Biochemist: A tryptophan lies in one helix of this site, near the target's last strand. The target is a DUF1877 family protein from Verrucomicrobiaceae: MLFPEDDTEFEAGRYLDIDKSWQIIHFLLTGDALDGDEPLCNAVMGGTEIGDVEVVYGPARFLLPEQVVEVATALTSISEDELWNRFDIEAARKAEIYPQGWTGSETDRSYVLNHFKCLKTYFVDAANAQEPVILYLS

The starting design is a 67-residue minibinder: MKSLLEIVFEYLELFRSGDYSEEKIESYKELVRNNNASKESREKVLELLDYVAKSKKGKAFIVIKIQ

A model of the two together, with the target as the first chain:
């Protein structure tokens, strides 16, 4: 089984889905659409590839627990307000941040920051448990 | 032939379900060694498998959707 098939895995906190917020969060964290500096680039798009790269956005990636700790530490240093203060509608439009159409509305803010909170919690929990993390785009 | 990703997820499932043993751990490492991916890719995955075996943990996932 490649992915959880039911709600049991989701309820156990082993699977986090950040939906369409992945690129805007990455962009707000790093200032880059796909790349960026460690450790924050590893929150969404980084890590070590599982397999050879032949497709858009590449294969799944993993982070070893030391990297997970570094990411968690960096994420906890950034409040939700601090992250959202980085939002720049023209920058996001120019960088063509998926799925495009980010306006900075209260709807956008709530959507993005709710996922950011979940992402931060996920990484902190994984760091505390000394667990690796797998990053996967589907 | 299973991809490296399929091998990794099946391997992690052993630890989630408590169904691991030295024999099963070694069998998955052998699947990685015999995979048709590049030597570099296989070596990176073997490092992950070793780490998980030592910690008995390795079940955290983040799925990022694109549409």

Structural biologist: All the structures and outcomes here are computed, and none has been measured. Each mutant alters the binder and is compared with the working design, initially that starting sequence.

Biochemist: What does Val8Ser do?

Structural biologist: It is expected to hurt. Both side chains only graze target Ile50 and Ile134, so contacts explain little, though a hydroxyl may suit those greasy neighbours less.

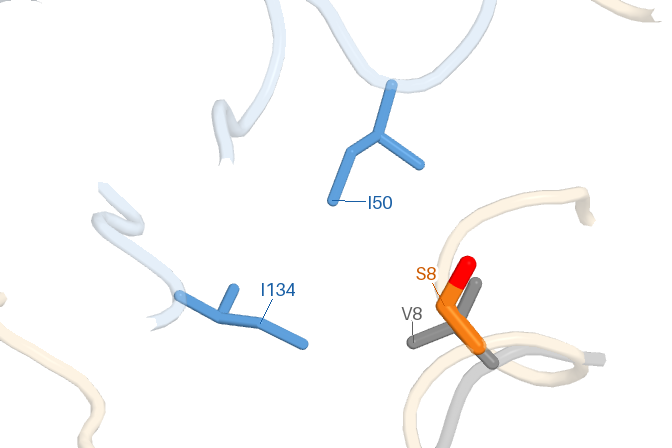
Val8Ser near target Ile50 and Ile134, with the old side chain gray, the new one orange and target residues blue. Throughout, dashed lines are the polar contacts of just the one model drawn; a bond that most other predictions lack is treated as absent in the text.

Biochemist: And Ile64Phe?

Structural biologist: It is predicted to be tolerated, with no gain, so isoleucine stays. Isoleucine lies against target Ile18, Trp22, Val44 and Leu137; phenylalanine meets Leu135 instead, perhaps trading one hydrophobic contact surface for another.

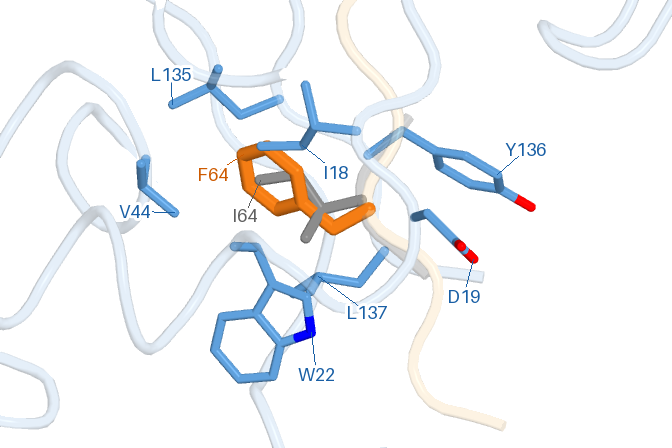
Ile64Phe with target Ile18, Trp22, Val44, Leu135 and Leu137.

Biochemist: What about Tyr51Ala, in the third helix?

Structural biologist: It comes out far ahead in the prediction and becomes the working design. Tyrosine touches target Leu64, Pro65 and Glu66, hydrogen-bonding to the last. Alanine nestles against Pro65 and Pro132, suggesting that a close fit is worth more here than that bond.

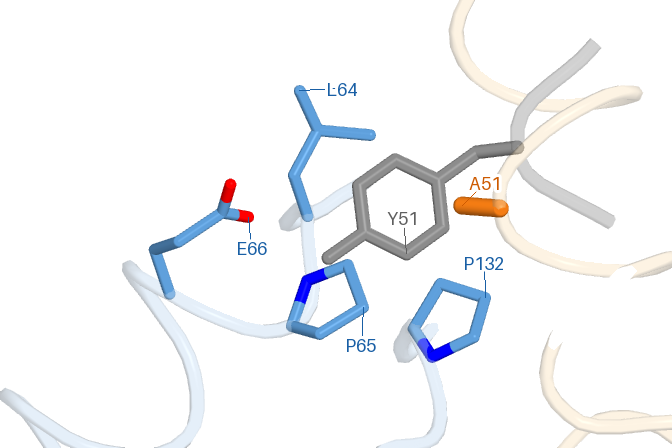
Tyr51Ala with target Leu64, Pro65, Glu66 and Pro132.

Biochemist: Leu48Ile/Lys59Asn/Lys65Leu?

Structural biologist: That mutant is expected to be a weaker binder. Ile48 keeps target Phe62 but loses Pro132, and Asn59 hydrogen-bonds to target Arg14. Position 65 leaves target Asp17 for the Trp22 pocket, as though the strand has slipped. No single substitution can be blamed.

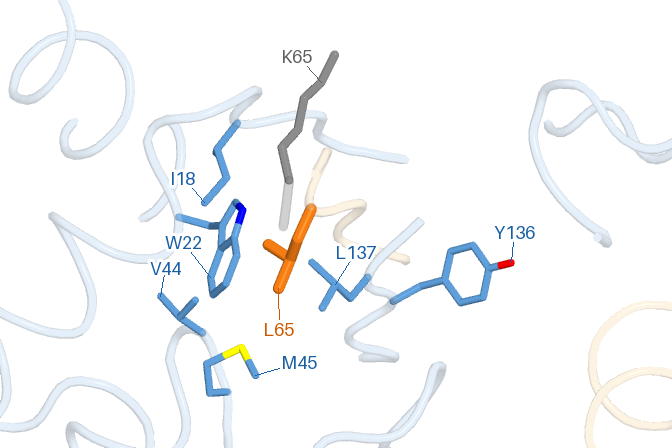
Lys65Leu with target Trp22, Val44 and Leu137, the old binder overlaid on the new pose.

Biochemist: How does Lys44Asp/Leu48Pro/Ile64Val fare?

Structural biologist: It is predicted to be severely damaging. The original residues reach target Thr48, Phe62, Pro132 and Trp22, but the mutant cannot be placed reliably. Proline may disrupt the third helix, although its effect isn't isolated.

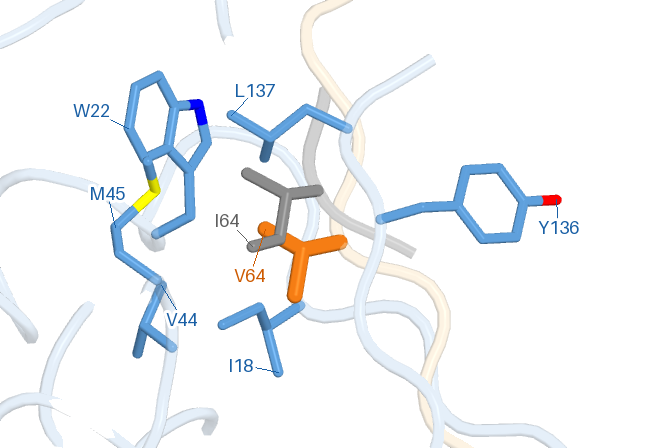
Ile64Val with target Trp22, Val44 and Leu137.

Biochemist: And Ile62Asp, in the binder's strand?

Structural biologist: It is predicted to be advantageous, and is carried forward. Isoleucine contacts target Tyr122, Phe123 and Leu135. Aspartate lies by Tyr122 and the like-charged Glu131, hardly an obvious improvement. However, its backbone partners change from target Ile134 and Tyr136 to Pro132 and Ile134, so the benefit may come from realigning the strand.

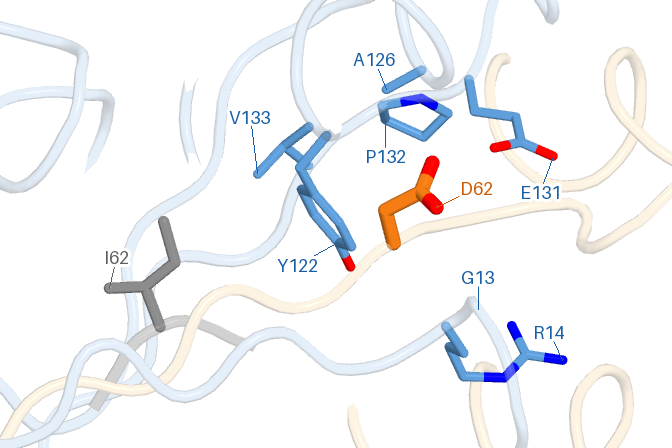
Ile62Asp with target Tyr122, Glu131 and Pro132, the old binder overlaid on the new pose.

Biochemist: What happens with Lys59Leu?

Structural biologist: It is predicted to destabilize the complex. Lysine forms a salt bridge with target Glu131 and hydrogen-bonds to the backbone of target Gly13. Leucine's side chain can do neither, which probably explains the loss.

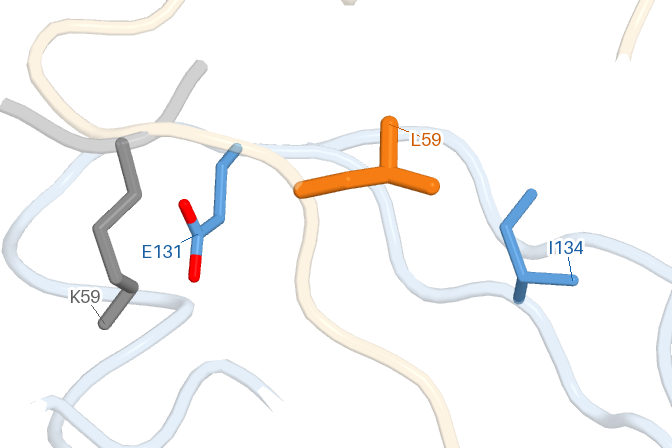
Lys59Leu near target Glu131 and Ile134, the old binder overlaid on the new pose.

Biochemist: Glu47Asn/Lys57Ser/Ile66Ser?

Structural biologist: This is expected to be a stronger binder and becomes the working design. Asn47 draws back from target Leu64, while Ser57 gains a hydrogen bond to target Glu131. Ser66 gives up packing against target Ile18, Trp22 and Leu137 but still pairs with the Ser138 backbone. The pose also moves, so credit belongs to the set.

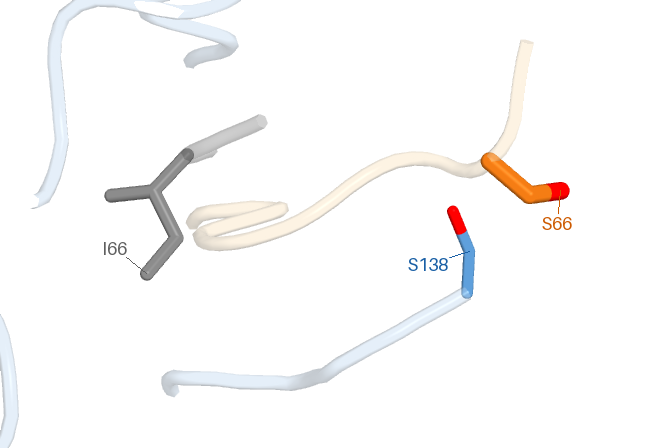
Ile66Ser beside target Ser138, the old binder overlaid on the new pose.

Biochemist: How about Arg16Pro/Leu48His/Ala51Val?

Structural biologist: It falls far behind in the prediction. Pro16 removes a like-charge encounter with target Arg14, His48 loses target Pro132, Val51 adds target Leu64, and the binder shifts. Helix strain, polarity or crowding could each contribute.

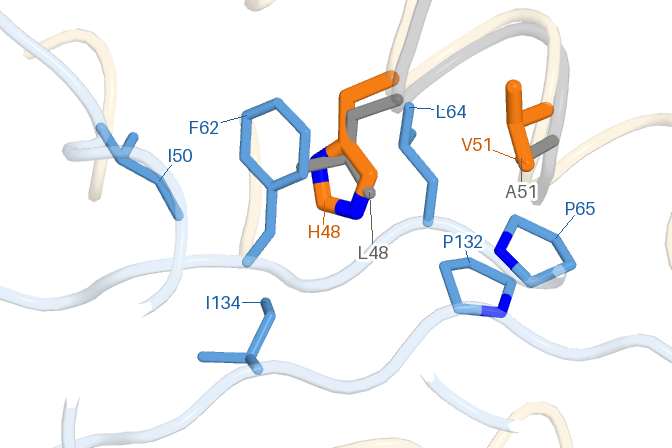
Leu48His/Ala51Val with target Phe62, Leu64, Pro65, Pro132 and Ile134.

Biochemist: And Ala51Thr alone?

Structural biologist: That is expected to hurt. Threonine keeps target Pro65 and Pro132 and reaches Leu64, as tyrosine and valine do. Alanine comes out ahead of them all, suggesting there is little room here.

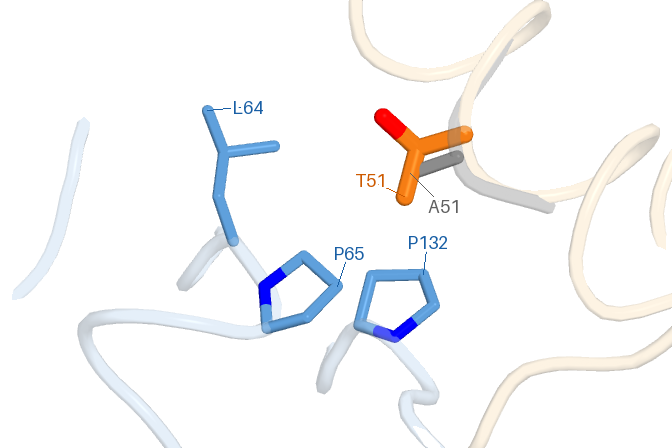
Ala51Thr with target Leu64, Pro65 and Pro132.

Biochemist: Lys44Glu/Leu48Val/Phe61Met?

Structural biologist: The mutant is expected to be a much weaker binder. Glu44 loses target Thr48, and Val48 loses target Pro132 and Ile134. Phe61 by now sits among target Leu16, Ile18, Leu119, Tyr122 and Leu135, and methionine misses Ile18. Thinner packing at all these positions may add up.

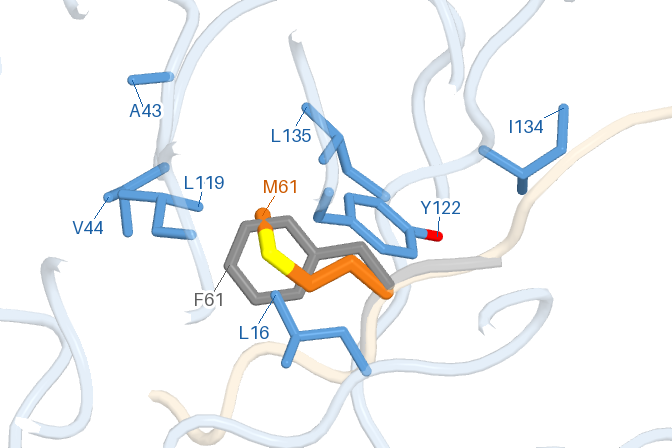
Phe61Met with target Leu16, Leu119, Tyr122 and Leu135.

Biochemist: What of Phe9His/Gly58Ser/Phe61Leu?

Structural biologist: It is predicted to be damaging. His9 hydrogen-bonds to target Tyr136 but leaves Phe3, Ser58 remains peripheral, and Leu61 also misses target Ile18. Lost hydrophobic contact is a plausible cause, though the substitutions can't be separated.

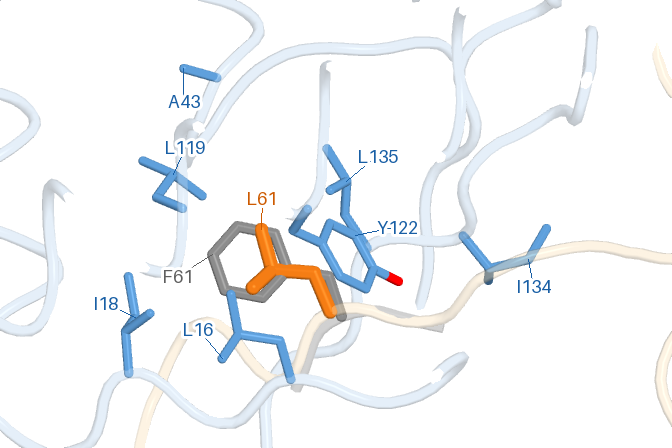
Phe61Leu with target Leu16, Ile18, Leu119, Tyr122 and Leu135.

Biochemist: Leu4Trp, in the first helix?

Structural biologist: It is predicted to destabilize the complex greatly. Tryptophan presses on target Ile50 and Gly51, which leucine only brushes. The pose moves and binder Ser38 loses its hydrogen bonds to target Asp52, so the ring may act as a wedge.

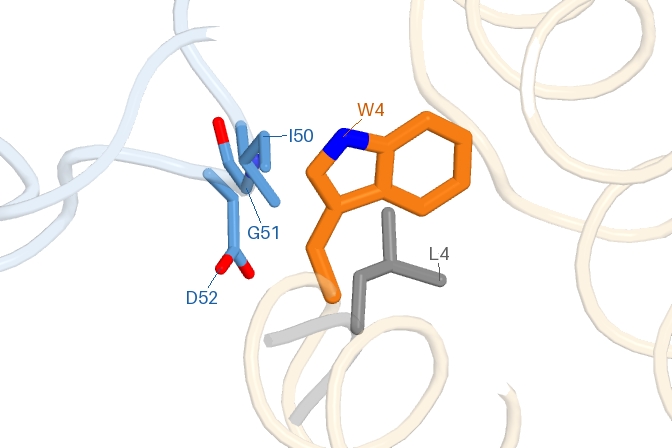
Leu4Trp with target Ile50, Gly51 and Asp52.

Biochemist: And Lys59Pro?

Structural biologist: It comes out behind in the prediction. Lysine bridges to target Glu131, lies along Tyr122, and pairs its backbone with Pro132 and Ile134. Proline, lacking both the charge and a backbone NH, holds no lasting contact, and the binder shifts.

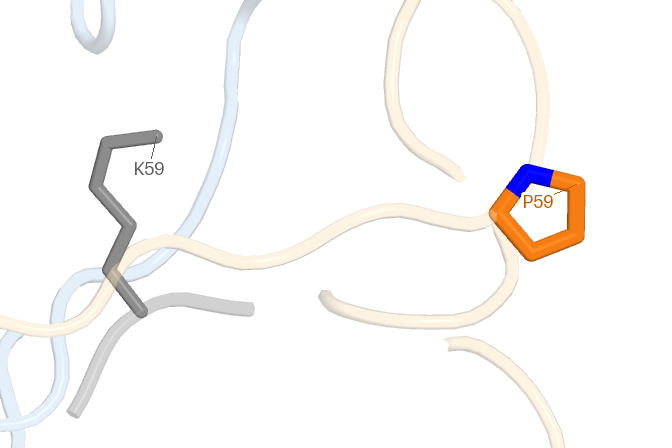
Lys59Pro, the old binder overlaid on the new pose, with no target residue near enough to draw.

Biochemist: Glu10Arg?

Structural biologist: It is expected to hurt. Neither residue touches the target consistently, so direct contacts offer no explanation.

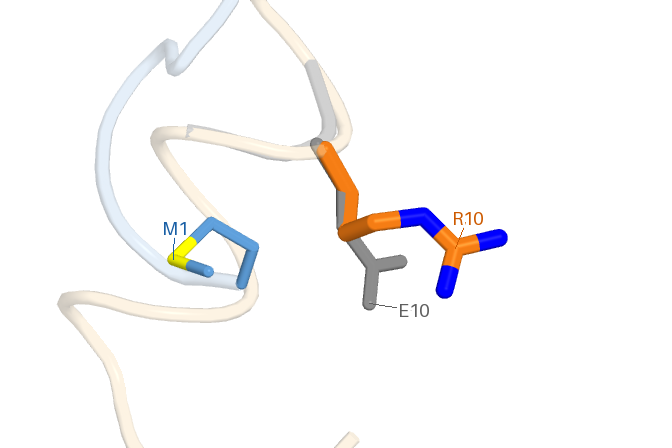
Glu10Arg with target Met1.

Biochemist: What does Val52Ala do?

Structural biologist: It is predicted to be damaging. Alanine settles onto target Pro132, which valine scarcely reaches, but the pose changes and binder Ala51 loses that same proline. Valine may help position the helix.

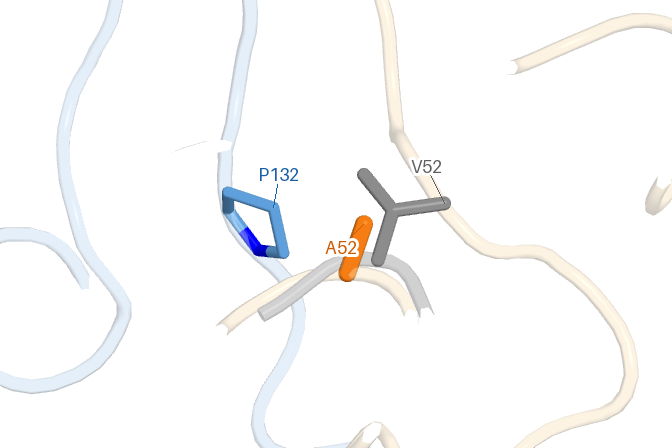
Val52Ala beside target Pro132.

Biochemist: And Ser38Met/Ser41Thr/Val52Ile?

Structural biologist: They are predicted to be neutral together, and aren't kept. Met38 and Thr41 lose the serines' hydrogen bonds to target Asp52, while Ile52, like valine, only skims target Pro132. Those bonds may be dispensable, or offset by new packing elsewhere.

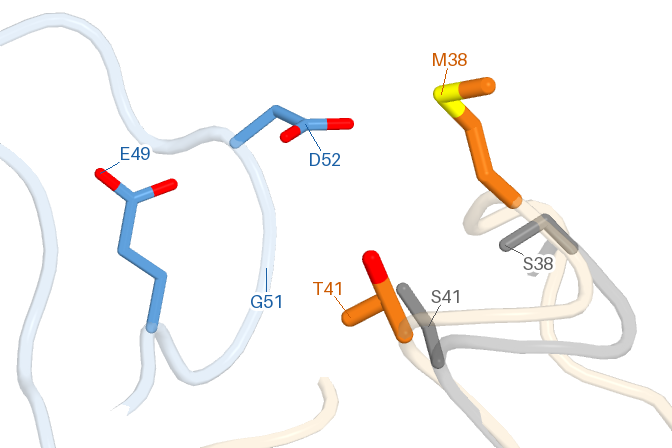
Ser38Met/Ser41Thr with target Glu49, Gly51 and Asp52.

Biochemist: Which design is best overall?

Structural biologist: The one carrying Glu47Asn/Tyr51Ala/Lys57Ser/Ile62Asp/Ile66Ser, which comes out far ahead of the start, with a confidently predicted interface: MKSLLEIVFEYLELFRSGDYSEEKIESYKELVRNNNASKESREKVLNLLDAVAKSKSGKAFDVIKSQ

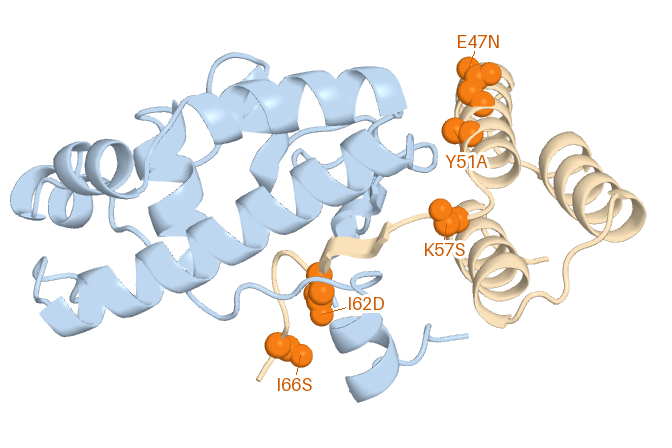
The final complex, with the target pale blue, the binder pale orange and side chains that differ from the start as orange spheres.

Biochemist: So what does this target want?

Structural biologist: The predictions favor a binder strand paired with the target's backbone from Pro132 to Ser138. Along it, they favor lysine at 59 for target Glu131, aspartate over isoleucine at 62, and hydrophobic side chains at 61 and 64, facing target Tyr122 and Trp22 respectively. In the final pose, Asp62 hydrogen-bonds to target Ser138.

In the helices, they favor tiny Ala51 against target Pro65 and Pro132, valine over alanine at 52, and valine over serine at 8. Leu48 on target Phe62 and Phe9 on target Phe3 also look worth keeping, although they, like Phe61, change only in combinations. They disfavor bulk at 4 and 51, leucine or proline at 59, and arginine at 10. An added contact is no guarantee of a predicted gain, especially when it displaces the rest of the binder.